# Swapping side chains on a minibinder against a peptidase M15A domain protein

The binder covers a mostly helical surface of its target, a peptidase M15A C-terminal domain-containing protein. Nonpolar side chains from neighbouring helices lie side by side here, interspersed with glutamates and arginines and bordered by loops.

Target sequence: METNGISGLSAYRIFATETKTSTLSPMRYFNYQEFEDSATARRDGIDNSLTPVAQQMVTILVEMLLDPLRRVWGRPIVISSGYRCPELNILIGGAKHSHHLLGCAADLIAGSPDDHRLLFRLIQETHELCGLEFTQLILEPGARWIHISYVPGNLRCQVIDKEKSPN

Starting binder sequence: DEEEEAERFFFFKMMMMRRAYKIMKAAVEKGEVSKEEVKNKLKLLKATASELKKLVKSLGLEDNSFIQFTLNLIDDAIEGVEELLK

Here is the predicted structure of the unmutated complex.
């Protein structure tokens, strides 16, 4: 038994593998369209289709992070922003090196601000108690949504609480 | 569905028991609890784990790999509490 404490990496890989194995589909709760959809892109005629690489990254994000979280959360999670092509990212004022550009990030809506606070805590506790890994977890201003990212090779499990930050 | 509901139930029971271990460990490190208190908590955790394993059988979910994962992490927490007595 690997008990070097409950190593975050070891426990996380078991957690993600077991949830994936218990389903017959690699993406159980989400589909690729949800990560391409953007009202801003449609309004401005921007093609925000997943590139082959971004699609691969979305698959990893869903399998390793979003599907397992949705399973234990037990309630719908809406992808309000997923992949952002470069033109879209500039238009919406996204960061120059945003993980959304890679297909590695999603902005999540799970209900009210109180629901976002609960989900934010659940993700942190799942990391602390079960070894779930991610790159960034951000509670955005006013708890209006959650940003989460999964960049392979950079799973630093950074937690940022911006709830009380100015908009 | 009913199996997904069971999976969440066992997941959150596992989370509660692992949190109890973390709290007990911190209290032991601060000298705030006695070995008797640790022994009493250990008895309760073992009884709870035994009941959860019986529940898995009564539900016919022994082959659910996610539930087995949660039971393994419960056992790990119990082993952690046992180490506090050494």
């Amino acid at each position: 038994m690997e008990t070097n404490g409950i190593s975050g990496l070891s426990a996380y890989r078991i957690f993600a593998t077991e949830t994936k194995t218990s389903t017959l589909s690699p993406m159980r709760y989400f589909n690729y369209q949800e990560f391409e959809d953007s009202a801003t892109a449609r309004r401005d005629g921007i093609d925000n289709s997943l590139t082959p690489v971004a699609q691969q990254m979305v698959t990893i994000l869903v399998e390793m992070l979003l599907d397992p979280l949705r399973r234990v959360w037990g309630r719908p999670i809406v992808i309000s922003s997923g992949y952002r092509c470069p033109e879209l990212n500039i238009l919406i004022g996204g960061a120059k090196h945003s993980h959304h550009l890679l297909g590695c990030a999603a902005d999540l809506i799970a209900g009210s601000p109180d629901d976002h606070r609960l989900l934010f805590r659940l993700i942190q506790e799942t990391h602390e108690l079960c070894g779930l890994e991610f790159t960034q977890l951000i509670l955005e201003p006013g708890a209006r949504w959650i940003h989460i990212s999964y960049v392979p090779g950079n799973l630093r499990c950074q937690v940022i609480d911006k709830e009380k930050s100015p908009n | 569905d009913e199996e997904e509901e069971a999976e969440r139930f066992f997941f959150f029971k596992m989370m509660m028991m692992r949190r109890a271990y973390k709290i007990m460990k911190a209290a032991v490190e601060k000298g705030e609890v006695s070995k008797e208190e640790v022994k009493n908590k250990l008895k309760l955790l073992k009884a709870t784990a035994s009941e959860l394993k019986k529940l898995v059988k009564s539900l016919g979910l022994e082959d659910n790999s996610f539930i087995q994962f949660t039971l393994n992490l419960i056992d790990d927490a119990i082993e952690g509490v046992e180490e506090l007595l050494k």

The 86-residue binder meets this surface with its first and third helices. Helix 1 lies across target Phe15, Val72 and the stretch from Leu122 to Cys130, and forms salt bridges to target Arg28, Arg71 and Glu125. Helix 3 mainly covers target Ile14 through Thr19 and also reaches Cys130.

Nothing here is measured: all structures and effects on binding are a model's predictions. Each step makes one or two swaps in the parent sequence, meaning the best design up to that point.

## Step 1: Glu4Lys

The Glu4Lys variant's predicted affinity for the target is far lower than that of the parent sequence. Binder Glu4, near the start of helix 1, forms a salt bridge with target Arg28 and a hydrogen bond with Tyr29. With lysine there, the model cannot place the binder reliably. The likely cause is charge reversal, which puts a positive group beside an arginine. Glu4 stays.

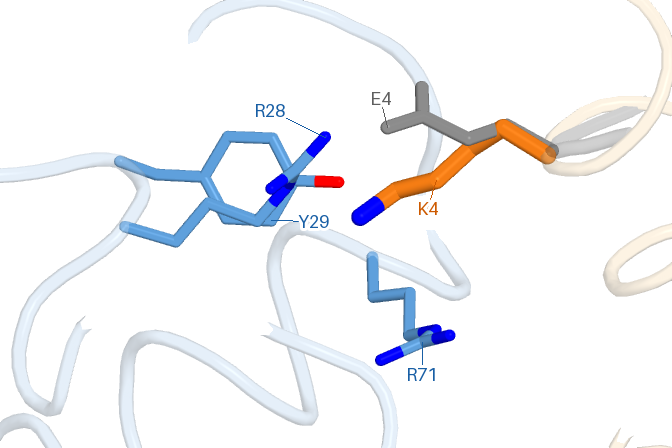
Glu4Lys, laid onto the earlier design's pose near target Arg28, Tyr29 and Arg71, with the old side chain gray, the new one orange and target residues blue. Here and below, any dashes link polar atoms that lie close in one sampled model; the text goes by what most predictions agree on, which may be fewer bonds.

## Step 2: Phe69Tyr

All told, the Phe69Tyr variant is expected to bind about as strongly as the parent sequence. In helix 3, binder Phe69 rests against target Ile14, Phe15 and Glu18. Tyrosine keeps the first two and loses Glu18, while binder Lys22 gains a hydrogen bond to the backbone of target Glu128. The aromatic ring seems to do the same job with or without a hydroxyl. The swap is not carried forward.

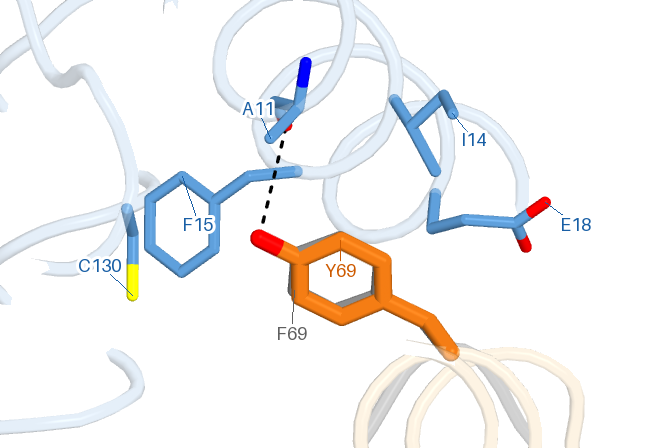
Phe69Tyr among target Ile14, Phe15, Glu18 and Cys130.

## Step 3: Phe69Trp/Leu73Met

Against the parent sequence, the Phe69Trp/Leu73Met variant wins on predicted affinity. Binder Trp69 still covers target Ile14 and Phe15, but trades Glu18 for Cys130. One helical turn along, Met73 keeps leucine's contact with target Cys130 and adds Ala11. Binder Phe66 also comes against target Arg71.

A broader ring and a longer, flexible side chain plausibly fill this nonpolar patch more completely. Because the swaps arrive together, neither can take the credit alone. Both enter the parent sequence.

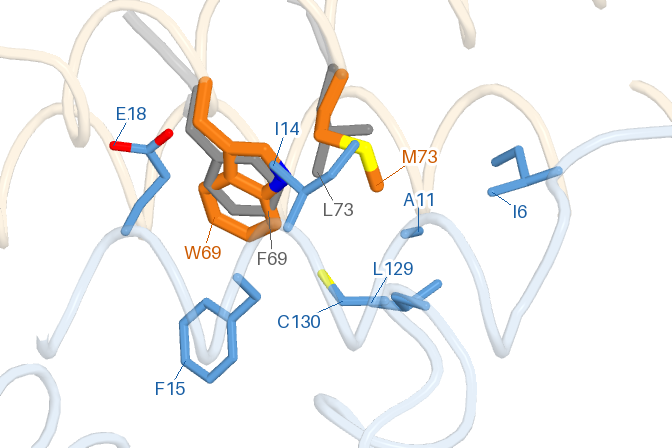
Phe69Trp/Leu73Met with target Ala11, Ile14, Phe15, Glu18 and Cys130.

## Step 4: Phe11Tyr/Asp76Ser

In comparison to the parent sequence, the binder carrying Phe11Tyr/Asp76Ser shows a large loss of predicted affinity. In helix 1, Tyr11 keeps phenylalanine's contacts with target Phe15 and Val72 and adds a hydrogen bond to Thr126. In helix 3, Ser76 gives up aspartate's contact with target Ile6 and finds no lasting replacement. Binder Met73 also loses target Ala11.

Burying a hydroxyl may cost more than its hydrogen bond returns, but the effects of the two swaps cannot be separated. Both are dropped.

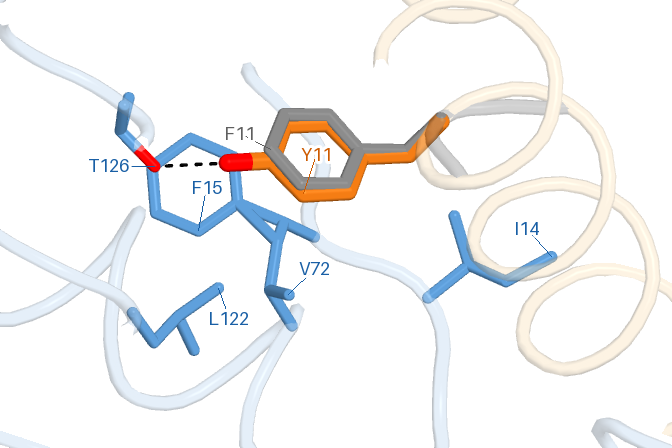
Phe11Tyr near target Phe15, Val72 and Thr126, with the old binder laid onto the new pose.

## Step 5: Met73Val

For Met73Val, computed affinity is far below that of the parent sequence. Binder Met73 spans target Ala11 and Cys130, whereas the valine variant has no dependable bound arrangement. Valine is shorter than either methionine or the original leucine, and its branch next to the backbone suits helices less well. Lost reach is a reasonable explanation, and methionine stays.

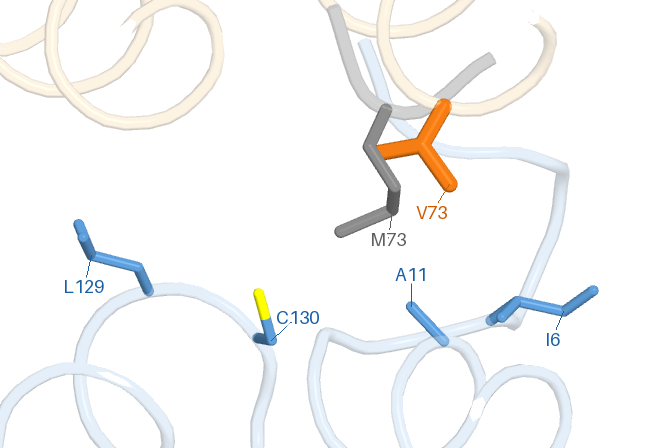
Met73Val with target Ile6, Ala11, Leu129 and Cys130.

## Step 6: Phe11Met

The Phe11Met variant's modelled affinity is much lower than the parent sequence's. Binder Phe11 sits against target Phe15 and Val72, and with methionine the binder's position becomes uncertain. Since both side chains are nonpolar, this site probably needs the shape and rigidity of a ring as well. The swap is discarded.

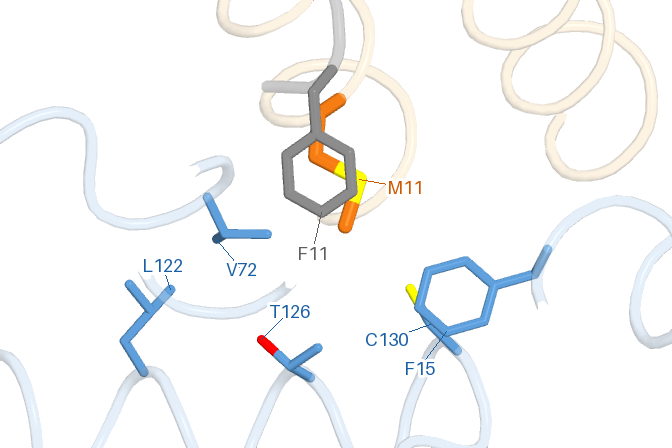
Phe11Met among target Phe15, Val72, Leu122 and Thr126.

## Step 7: Leu59Lys

Overall, the Leu59Lys variant is predicted to bind the target more strongly than the parent sequence. Binder position 59 lies in helix 2 and has no persistent contact with the target as either residue. Elsewhere, binder Asp76 loses its contact with target Ile6. These contacts do not explain the gain, which may arise indirectly through the binder's fold or charge. Lys59 joins the parent sequence.

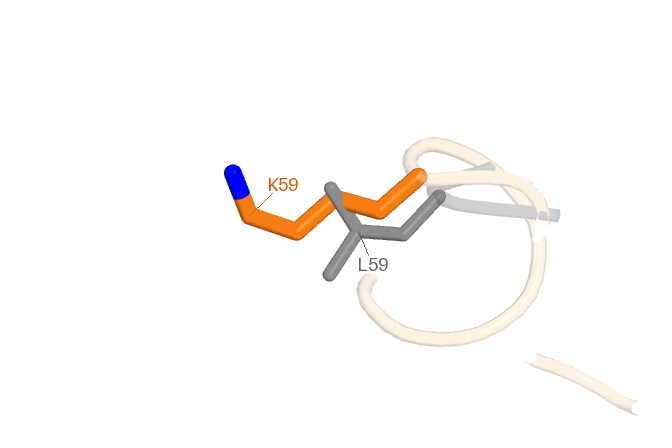
Leu59Lys, with no target residue close enough to be drawn.

## Step 8: Arg8Leu

Against the parent sequence, Arg8Leu loses heavily on predicted affinity. Binder Arg8, in helix 1, stretches along target Val72 to Gly74 in the adjoining loop. Leucine reaches only Val72, and binder Phe66 loses its contact with target Phe15. Arginine appears to serve as a long packing surface that a compact nonpolar side chain cannot replace. Arg8 is retained.

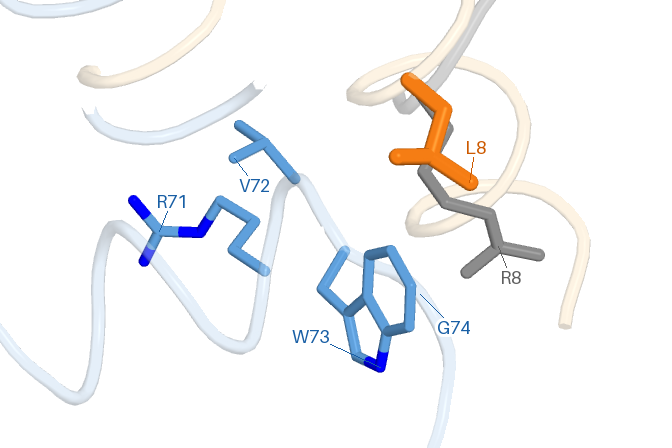
Arg8Leu beside target Arg71, Val72, Trp73 and Gly74.

## Step 9: Phe11Arg/Asp76Ala

Compared with the parent sequence, the binder carrying Phe11Arg/Asp76Ala shows a steep drop in expected affinity. Before the swaps, binder Phe11 leans on target Val72 and Asp76 only grazes Thr3. Afterwards, the model finds no convincing placement for the binder. A charge in the nonpolar surroundings of position 11 is the more likely culprit, given the result for methionine alone, but this pair does not isolate it. Neither swap is kept.

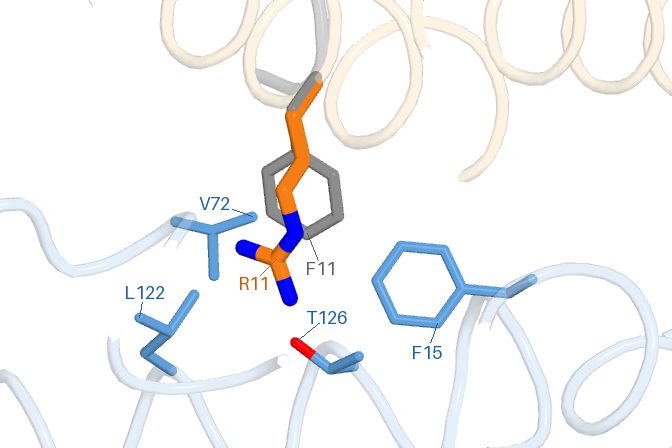
Phe11Arg, laid onto the earlier design's pose among target Phe15, Val72, Leu122 and Thr126.

## Step 10: Trp69Ile

For Trp69Ile, predicted affinity falls far short of the parent sequence's. Isoleucine keeps target Ile14 and Phe15 but no longer reaches Cys130. That missing contact may be only part of the cause, since phenylalanine and tyrosine also lack it in earlier designs. Isoleucine additionally gives up the broad aromatic face that the other three share, which probably matters beside target Phe15. Trp69 stays.

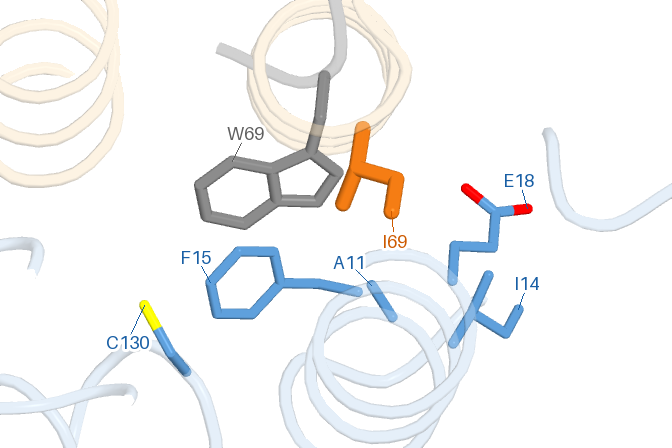
Trp69Ile with target Ile14, Phe15 and Cys130.

## Step 11: Phe66Ile

The Phe66Ile variant's computed affinity is about the same as that of the parent sequence. At this helix 3 position, isoleucine meets target Phe15, Thr19 and Arg71 just as phenylalanine does. Binder Arg8 also gains a hydrogen bond to the backbone of target Arg71. Nonpolar bulk seems sufficient at position 66, with no need for a ring. With no clear gain, the parent sequence keeps Phe66.

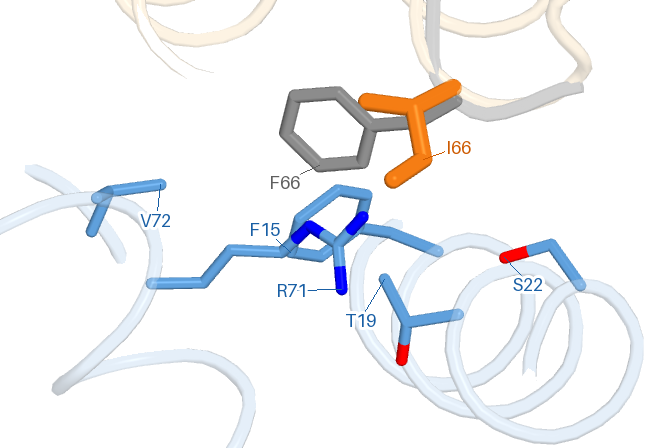
Phe66Ile near target Phe15, Thr19 and Arg71.

## Step 12: Met14Glu

All told, Met14Glu is predicted to bind far more weakly than the parent sequence. Binder Met14 extends from helix 1 to target Cys130, which binder Trp69 and Met73 also touch. With glutamate, no trustworthy complex emerges. A carboxylate in this nonpolar cluster would probably shed its water without finding a charged partner. Met14 remains.

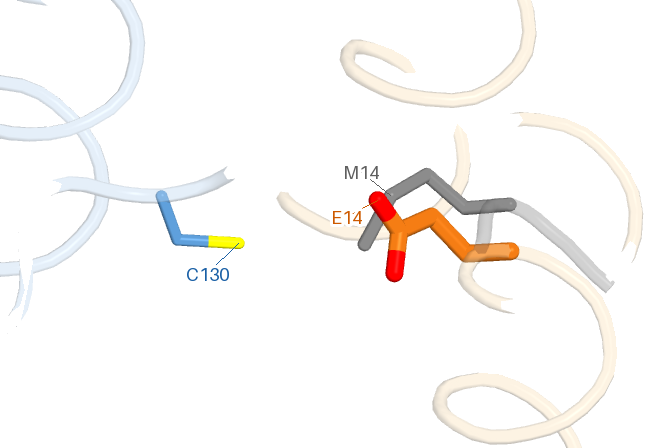
Met14Glu next to target Cys130.

## Step 13: Ser65Lys

Against the parent sequence, Ser65Lys roughly ties on predicted affinity. Binder Ser65, in helix 3, hydrogen-bonds to target Glu18 in the starting design but by now only brushes it. Lysine lies against Glu18 without forming a salt bridge, so bringing opposite charges together here apparently adds little. The swap is not adopted.

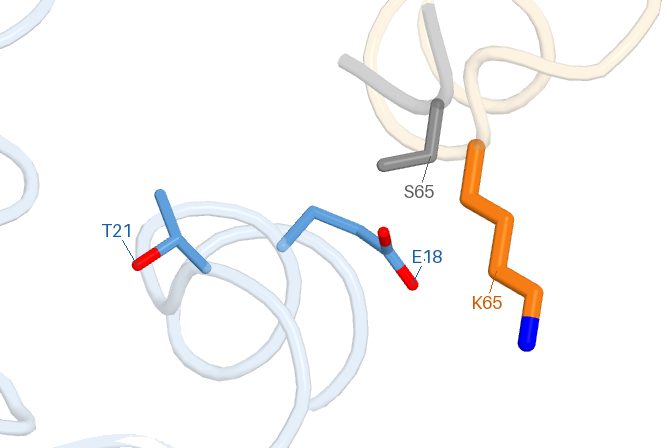
Ser65Lys near target Glu18 and Thr21.

## Step 14: Arg8Lys

Relative to the parent sequence, the binder carrying Arg8Lys shows a loss of modelled affinity. Like leucine, lysine keeps target Val72 and misses Gly74. Binder Met73 also loses target Cys130. The penalty is smaller than with leucine, suggesting that length or positive charge helps, while arginine's extra reach and flat guanidinium group fit better still. Arg8 stays.

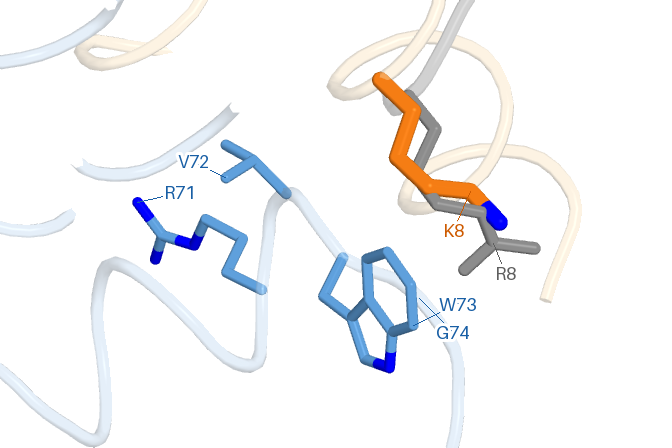
Arg8Lys beside target Arg71, Val72 and Gly74.

## Step 15: Asp76Gly

For Asp76Gly, predicted affinity is higher than that of the parent sequence. Binder Asp76 makes only glancing contact with target Thr3, and glycine is similarly faint against Asn4 and Gly5. Removing the side chain may give the target's N-terminal loop room to settle, though such light contacts do not establish a cause. Serine and alanine appear here only alongside Phe11 swaps, so their own effects are unknown. Gly76 is carried forward.

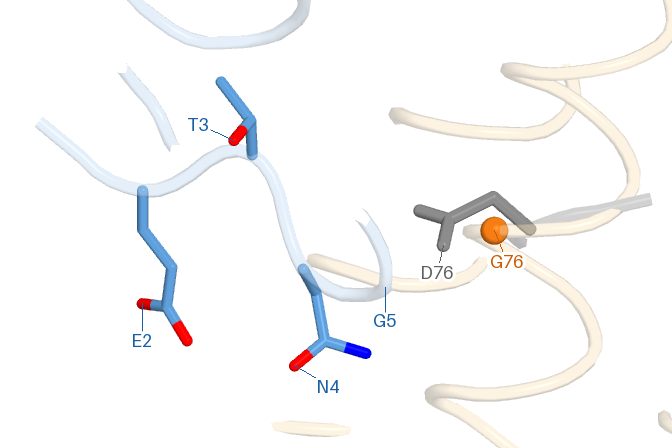
Asp76Gly near target Glu2, Thr3, Asn4 and Gly5.

## The resulting design

The best design overall carries Leu59Lys/Phe69Trp/Leu73Met/Asp76Gly. Its predicted binding is far better than the starting design's, and the model is confident about its interface.

Final binder sequence: DEEEEAERFFFFKMMMMRRAYKIMKAAVEKGEVSKEEVKNKLKLLKATASELKKLVKSKGLEDNSFIQWTLNMIDGAIEGVEELLK

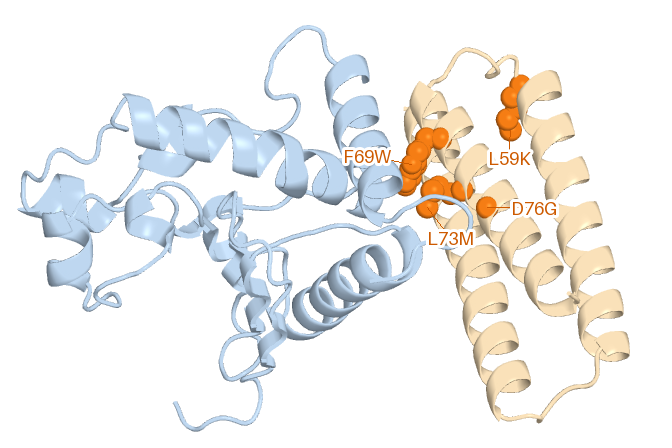
The whole final complex, with the target pale blue, the binder pale orange and the side chains that differ from the start shown as orange spheres.

## What this target wants from a binder

The predictions favor close nonpolar coverage of target Ala11, Ile14, Phe15, Val72 and Cys130. On the binder, that means phenylalanine at 11, methionine at 14 and a large aromatic at 69 paired with a long side chain at 73, ideally tryptophan and methionine among those tried. Position 66 accepts phenylalanine or isoleucine, and position 65 accepts serine or lysine.

Around this core, the predictions favor binder Glu4 opposite target Arg28 and binder Arg8 along target Val72 and Gly74. Glycine at 76 and lysine at 59 also help, for less certain reasons.

Several other binder residues support the modelled interface but are never varied. Glu7 and Arg19 form salt bridges with target Arg71 and Glu125, and Arg18 hydrogen-bonds to the backbone of target Leu129. Phe12 and Met15 cover target Leu122, Glu125 and Leu129, while Tyr21 rests against target Asn4.

The predictions argue against reversing the charge at 4, putting charge into the nonpolar core, removing the rings at 11 or 69, and shortening the side chains at 8 or 73. An added hydrogen bond does not by itself bring a predicted gain, so keeping the core well filled comes first.